# Exploring a minibinder for a bacterial reactive intermediate/imine deaminase

The target is a bacterial reactive intermediate/imine deaminase.

Target sequence: MSKKIEINTSDAPSAIGAYSQAVKVRDFIFISGQIPLNPKTMQVVGDSIKDQISQVLKNINSIAMASDANINDCIKITVYLTDLDCFQDVNIAMGSFFKKPYPARAAVEVSKLPKDVKIEMDAILYVGD

Starting binder: GDGDDGDDEELSEEDQEILQEAMEQLREAEEARDAAAAQKIIADFVAKYPEKPNLVEWFNLLADIYLEPLKR

Predicted structure:
């Protein structure tokens, strides 16, 4: 198994706990679940699902860019929602933001997310040729 | 009518297509590192759809993600 390398940037929310913002192994990058925190204030950006989706995507992209990748290198995204009725908003955001082919995706409803946010996403990126 | 109205409703399929095309243009400007083109695309979009606040809200939120790399 290749040595894992930590990815860390101040442009995304600091890891507060026993996890890294992301780790890279070979050509794969595993991004920890992102919640809609503003990386400078560490506060949730607001109550709107649209605001929260936007900030989650920003956080993922910031972490990707810290490893010389970008969010369009995503091959898998898992979406966690506290209300699956918001899935259509995720679909609008992903369909408008990502270049085809879209990443593989799962979306599930969960009872609760950290800091009572409405959405969390994790991502796997591939940066090989 | 496909049920679109401006009261924080979901985007219509037509509005989603408008959004997708605008984001494609922004992605091209970002890839070219052309900040002036990106700013013009944003200004033109906001000016074109003043009566579609939900569409403009989505656009501004998603466009800001592409603008961050250009500011660096």
């Amino acid at each position: 198994m290749s040595k894992k390398i930590e990815i860390n940037t101040s442009d995304a929310p600091s890891a507060i706990g026993a996890y890294s913002q992301a780790v890279k192994v070979r050509d794969f990058i595993f991004i920890s679940g992102q919640i809609p925190l503003n990386p400078k204030t560490m506060q949730v950006v607001g109550d709107s699902i649209k605001d929260q989706i936007s900030q989650v995507l920003k956080n993922i992209n910031s972490i990707a860019m810290a490893s010389d990748a970008n969010i369009n290198d995503c091959i898998k995204i898992t979406v966690y929602l506290t209300d699956l009725d918001c899935f259509q908003d995720v679909n609008i955001a992903m369909g408008s933001f990502f270049k085809k082919p879209y990443p593989a995706r799962a979306a599930v409803e969960v009872s609760k997310l950290p800091k009572d946010v409405k959405i969390e996403m994790d991502a796997i990126l591939y940066v090989g040729d | 009518g496909d049920g679109d109205d401006g009261d924080d409703e979901e985007l219509s399929e037509e509005d989603q297509e408008i959004l997708q095309e605008a984001m494609e243009q922004l992605r091209e400007a970002e890839e070219a590192r052309d900040a002036a083109a990106a700013q013009k695309i944003i200004a033109d979009f906001v000016a074109k759809y003043p009566e579609k606040p939900n569409l403009v809200e989505w656009f501004n939120l998603l466009a800001d993600i592409y603008l961050e790399p250009l500011k660096r």

All structures and binding outcomes here are computed, not measured.

## 1. R to V at position 72

The binder is altered by R to V at position 72, and its predicted grip on the target stays about the same. This terminal arginine only grazes target M65, and valine makes no lasting contact, so there seems little to lose. The starting design remains the parent, the best design so far.

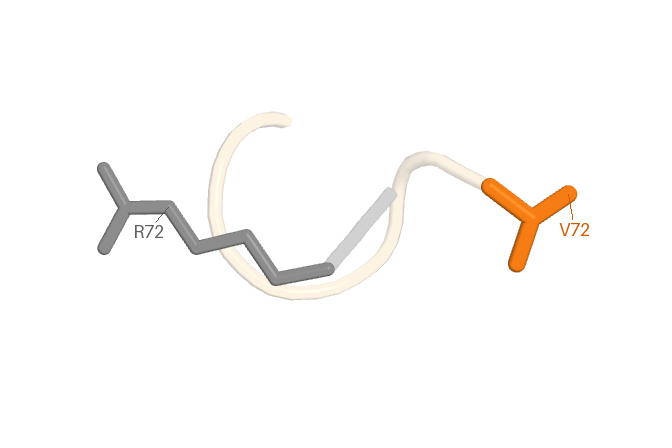
R to V at position 72, with the old binder laid onto the new pose: old side chains are gray, new ones orange and target residues blue, though none is near enough to draw here. Each close-up shows one of several predicted models, with close polar atoms joined by dashes; the text goes by what most predictions agree on, which may be fewer bonds.

## 2. I to L at position 65

With I to L at position 65 applied, predicted binding is reduced. Both side chains pack from helix 3 against target L57, K58 and F97, and binder E31 even gains a salt bridge to target K99. The contacts don't explain the loss, though leucine, branching farther from the backbone, may fit less well. The parent keeps isoleucine.

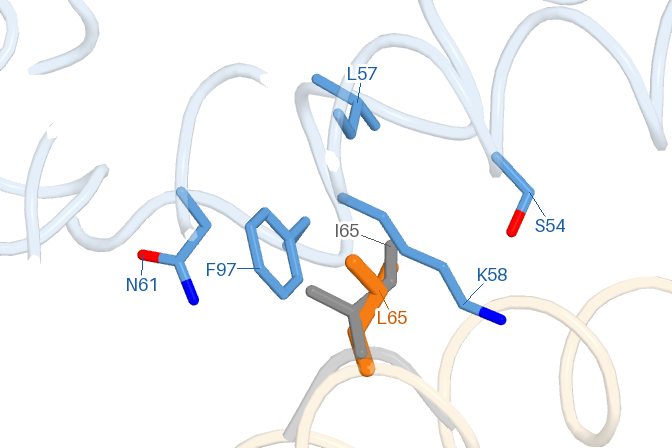
I to L at position 65, beside target L57, K58 and F97.

## 3. Q to R at position 20, Y to M at position 66

I'd call Q to R at position 20 with Y to M at position 66 a winner for predicted binding. On helix 1, Q20 rests against target G95 and S96, which arginine only brushes. On helix 3, methionine keeps tyrosine's packing on target F97 but gives up its hydrogen bond to that residue's backbone.

Binder L62 and I65 add contacts with target F97 and S54 respectively, and binder E31 pairs with target K99, while binder L61 and D64 each lose a contact. The helices may settle better overall, but neither replacement can be credited alone. Both enter the new parent.

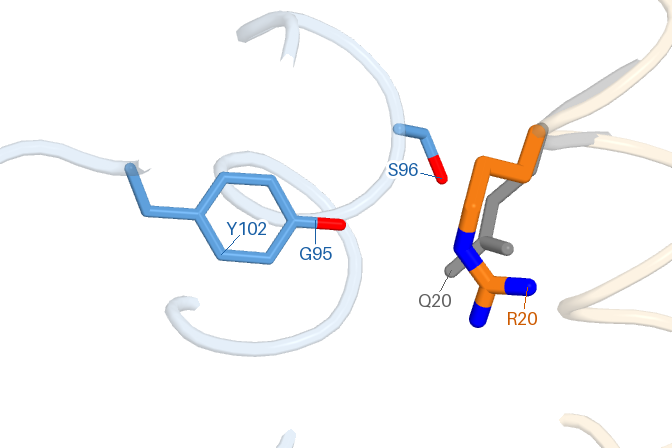
Q to R at position 20, near target G95, S96 and Y102.

## 4. E to L at position 10

The next variant carries E to L at position 10, and its computed binding is on par with the parent's. Either side chain lies against target Q88 from the loop before helix 1, so charge seems unimportant here. The parent is unchanged.

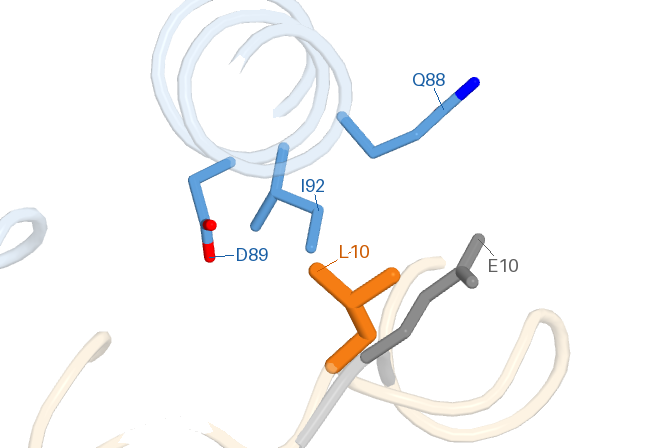
E to L at position 10, near target Q88, D89 and I92.

## 5. Q to K at position 16

Looking at Q to K at position 16, the predicted verdict is neutral. Lysine packs from helix 1 onto target I92 as glutamine does, probably through the carbon stem they share. Glutamine stays.

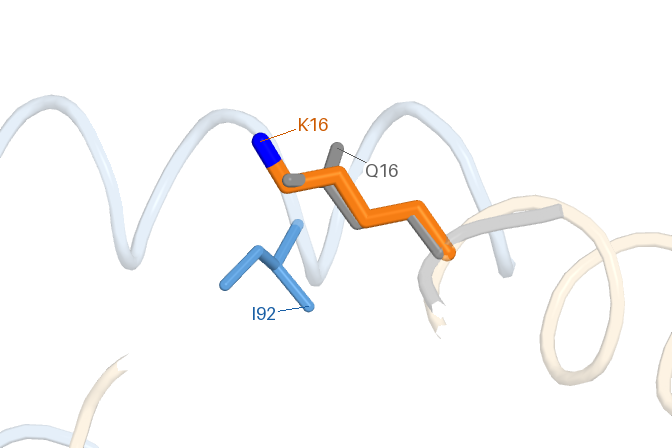
Q to K at position 16, beside target I92.

## 6. E to M at position 68

The replacement E to M at position 68 tightens the binder's predicted grip. In helix 3, glutamate touches only target M65, whereas methionine spreads across target K58, N61, S62 and M65. Binder D64 also regains its packing on target K58, though binder I65 loses touch with target N61. A flexible, nonpolar chain probably suits this surface because it can cover it without burying a charge. This variant becomes the parent.

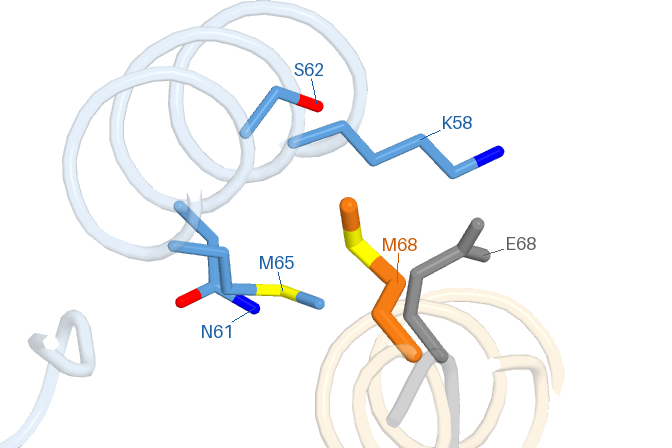
E to M at position 68, with target K58, N61, S62 and M65.

## 7. L to V at position 62, R to A at position 72

With L to V at position 62 and R to A at position 72 applied, predicted binding is greatly reduced. In helix 3, leucine reaches target A93, while the shorter valine meets S96 and F97 instead. In this parent, binder R72 forms a salt bridge with target D11 and packs on target M65; alanine loses the bridge and nearly all the packing. The first variant had no such bridge to lose, so either replacement could be responsible. Neither is kept.

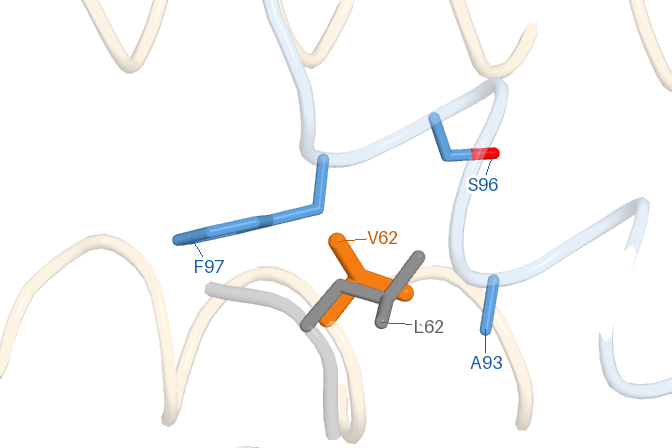
L to V at position 62, near target A93, S96 and F97.

## 8. W to D at position 58, D to W at position 64

I'd call W to D at position 58 with D to W at position 64 a heavy loser for predicted binding. The variant has no reliable modelled placement, so its contacts are unknown. In the parent's helix 3, W58 spans target K50, D89, I92 and A93, and D64 forms a salt bridge with target K58. Removing both a broad aromatic surface and a charge pair plausibly undoes the interface. The parent stands.

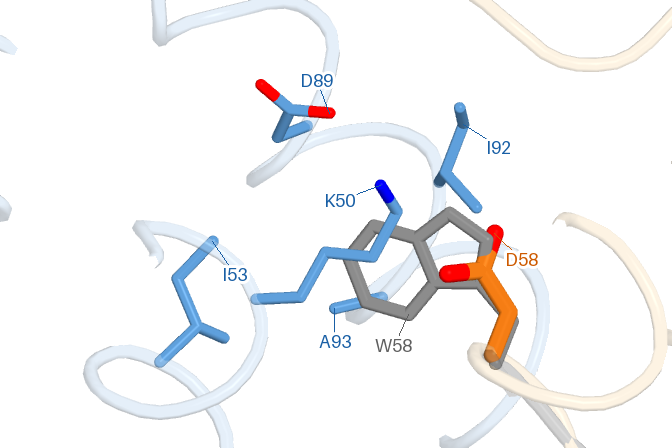
W to D at position 58, laid onto the earlier design's pose, with target K50, I53, D89, I92 and A93.

## 9. Q to E at position 16

For the variant with Q to E at position 16, computed binding matches the parent's. Glutamate keeps the packing on target I92, and binder R20 slips off target G95 and S96 at no evident cost. Position 16 appears to accept either charge, and glutamine is retained.

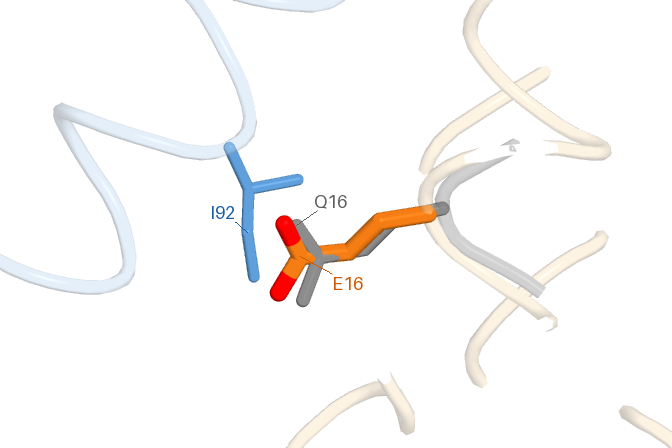
Q to E at position 16, beside target I92.

## 10. E to A at position 14

Looking at E to A at position 14, the predicted verdict is neutral. Neither side chain makes steady contact with the target from this spot on helix 1, which probably explains the indifference. The parent carries on.

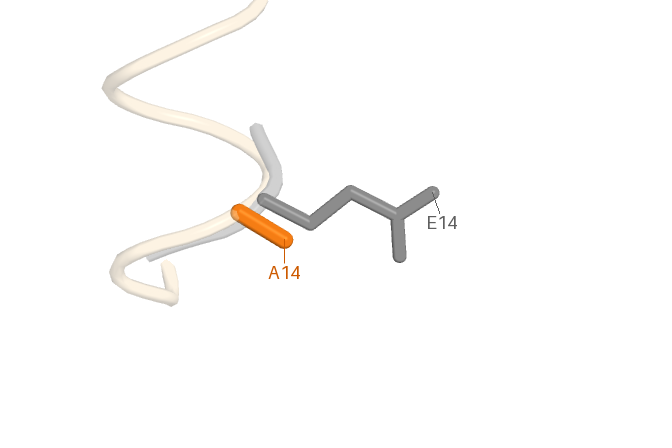
E to A at position 14, with no target residue close enough to draw.

## 11. M to F at position 68

The binder is altered by M to F at position 68, and its predicted grip is sharply loosened. Of methionine's partners, phenylalanine keeps only target M65, and binder D64 stops packing on target K58. Being hydrophobic seems insufficient: a rigid ring probably cannot follow the surface as methionine does. Methionine stays.

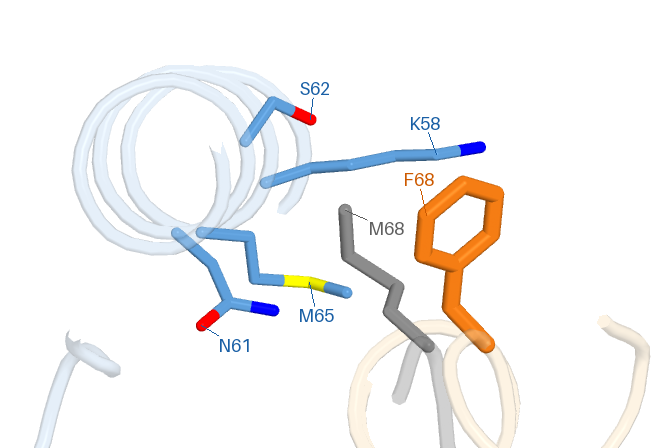
M to F at position 68, with target K58, N61, S62 and M65.

## 12. D to E at position 64, M to E at position 66

With D to E at position 64 and M to E at position 66 applied, predicted binding is reduced. Binder E64 preserves both the packing and the salt bridge with target K58, but binder E66 scarcely reaches target F97. A carboxylate is a poor partner for that nonpolar ring, making position 66 the likelier cause, though the pair is not separated. Both replacements are dropped.

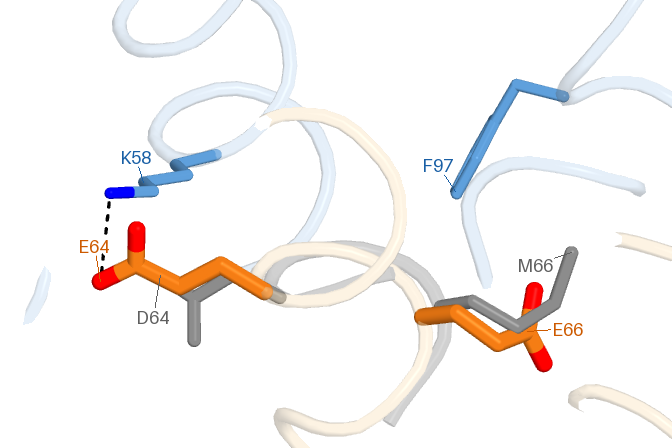
D to E at position 64 and M to E at position 66, with target K58 and F97.

## 13. I to V at position 65

I'd call I to V at position 65 a winner for predicted binding. Valine keeps the packing on target S54, L57, K58 and F97, and binder L61 recovers a backbone hydrogen bond to target S54. Valine branches next to the backbone, like isoleucine and unlike leucine, but is a carbon smaller, which may let helix 3 sit closer. This is the new parent.

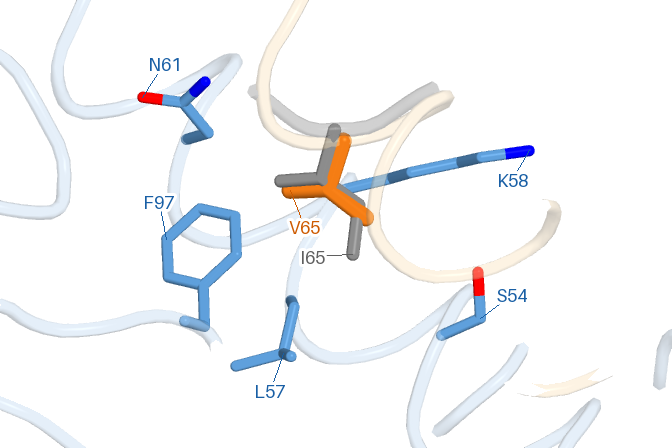
I to V at position 65, among target S54, L57, K58 and F97.

## 14. R to G at position 20

The variant with R to G at position 20 is predicted to bind about as well as the parent. Arginine only skims target G95, S96 and Y102, and glycine just brushes S96. The side chain seems to contribute little in this parent, but it stays.

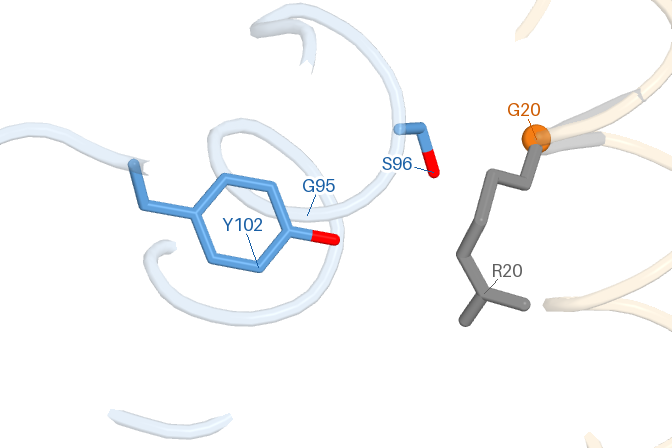
R to G at position 20, near target G95, S96 and Y102.

## 15. E to A at position 10, V to S at position 65

Looking at E to A at position 10 with V to S at position 65, the predicted verdict is unfavorable. Position 10 hardly touches target Q88 either way. Binder S65 hydrogen-bonds to the backbone of target S54 and still meets K58 and F97, but loses target L57, and binder L61's hydrogen bond disappears. Since position 10 tolerated leucine, I suspect the lost nonpolar packing at 65. Neither replacement is kept.

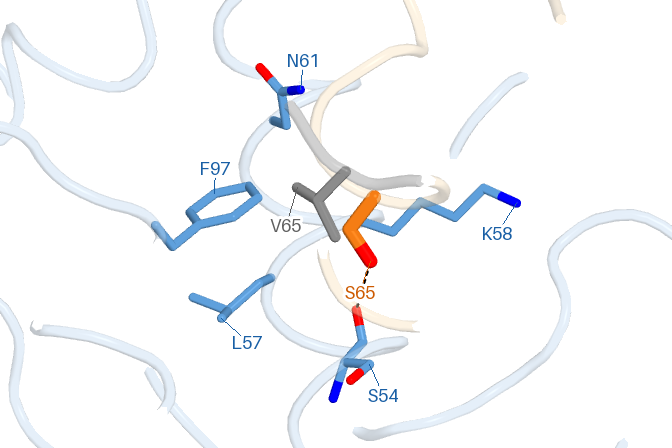
V to S at position 65, among target S54, L57, K58, N61 and F97.

## 16. Q to F at position 16, L to Y at position 19

The replacements Q to F at position 16 and L to Y at position 19 greatly loosen the predicted grip. On helix 1, F16 still packs on target I92, and Y19 adds I92 to leucine's contact with target S96. Over on helix 3, binder E57 loses its salt bridge to target K50. The two rings may crowd I92 and shift the binder, though their effects cannot be told apart. The parent is unchanged.

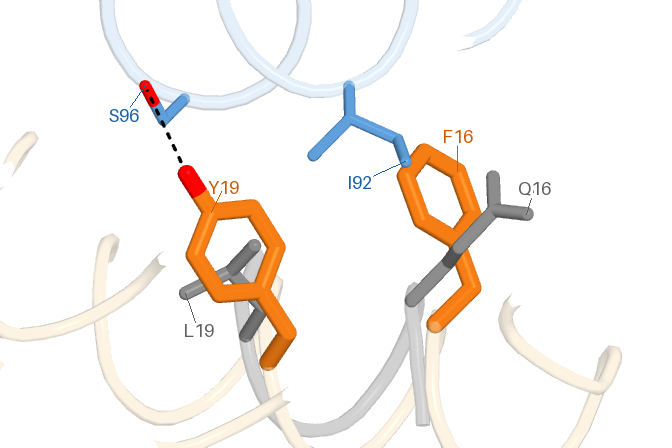
L to Y at position 19 and Q to F at position 16, with target I92 and S96.

## 17. E to I at position 31, L to F at position 61

With E to I at position 31 and L to F at position 61 applied, predicted binding falls steeply. Isoleucine forfeits helix 1's salt bridge to target K99. In helix 3, phenylalanine keeps leucine's contacts with target K50 and S54 and also meets D51. The lost charge pair, a bulky ring beside an acidic residue, or both may be to blame. Neither is carried forward.

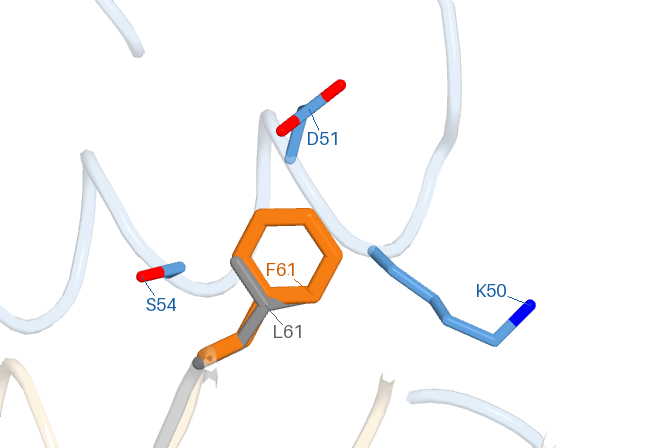
L to F at position 61, with target K50, D51 and S54.

## 18. M to N at position 68

I'd call M to N at position 68 a heavy loser for predicted binding. Short, polar asparagine only grazes target S62, leaving the rest of methionine's patch uncovered. Alongside glutamate and phenylalanine, it suggests that this site needs reach, flexibility and nonpolar character together. Methionine stays.

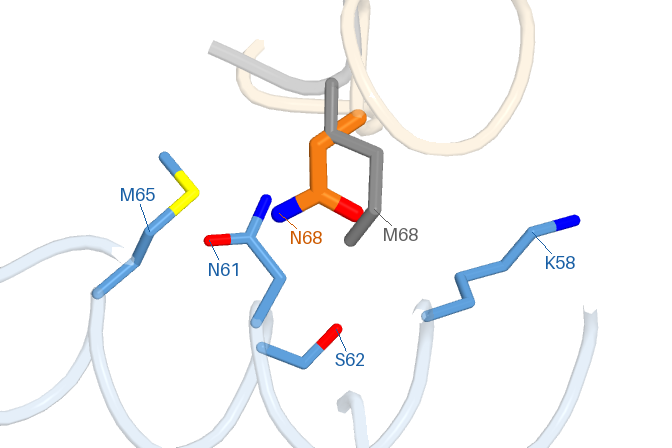
M to N at position 68, with target K58, N61, S62 and M65.

## What this target wants from a binder

The best design carries Q to R at position 20, I to V at position 65, Y to M at position 66 and E to M at position 68. It is predicted to bind far better than the start, with a confidently modelled interface.

Final binder: GDGDDGDDEELSEEDQEILREAMEQLREAEEARDAAAAQKIIADFVAKYPEKPNLVEWFNLLADVMLMPLKR

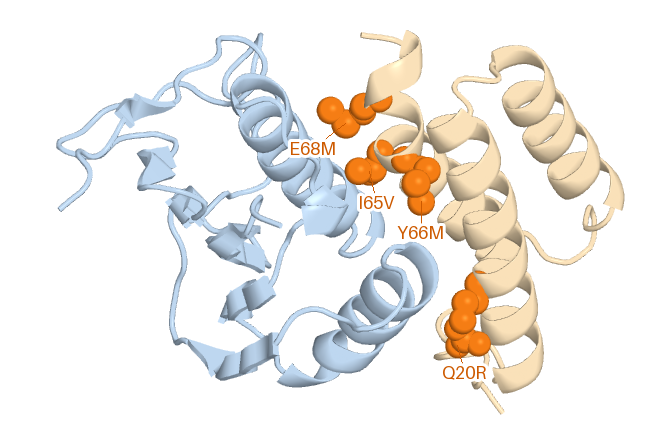
The final complex, with the target pale blue, the binder pale orange and side chains that differ from the start as orange spheres.

The predictions favor well-fitted nonpolar side chains along binder helix 3. The clearest preferences are a small, branched valine at 65, against target L57 and F97, and a flexible methionine at 68, across target K58, N61, S62 and M65. Binder W58, L61, L62 and M66 extend this face, while L19 and M23 on helix 1 cover target S96. Around them, acidic binder residues E31, E57 and D64 pair with target K99, K50 and K58 respectively, and binder R72 pairs with target D11. Binder positions 10, 14, 16 and 20 tolerate the single replacements tried.

The predictions disfavor leucine at binder position 65 and glutamate, phenylalanine or asparagine at 68. With less certainty, since these changes come in pairs, they also argue against removing W58 or the salt bridges, shortening L62, putting serine at 65 or an acid at 66, and adding aromatic bulk at 16, 19 or 61.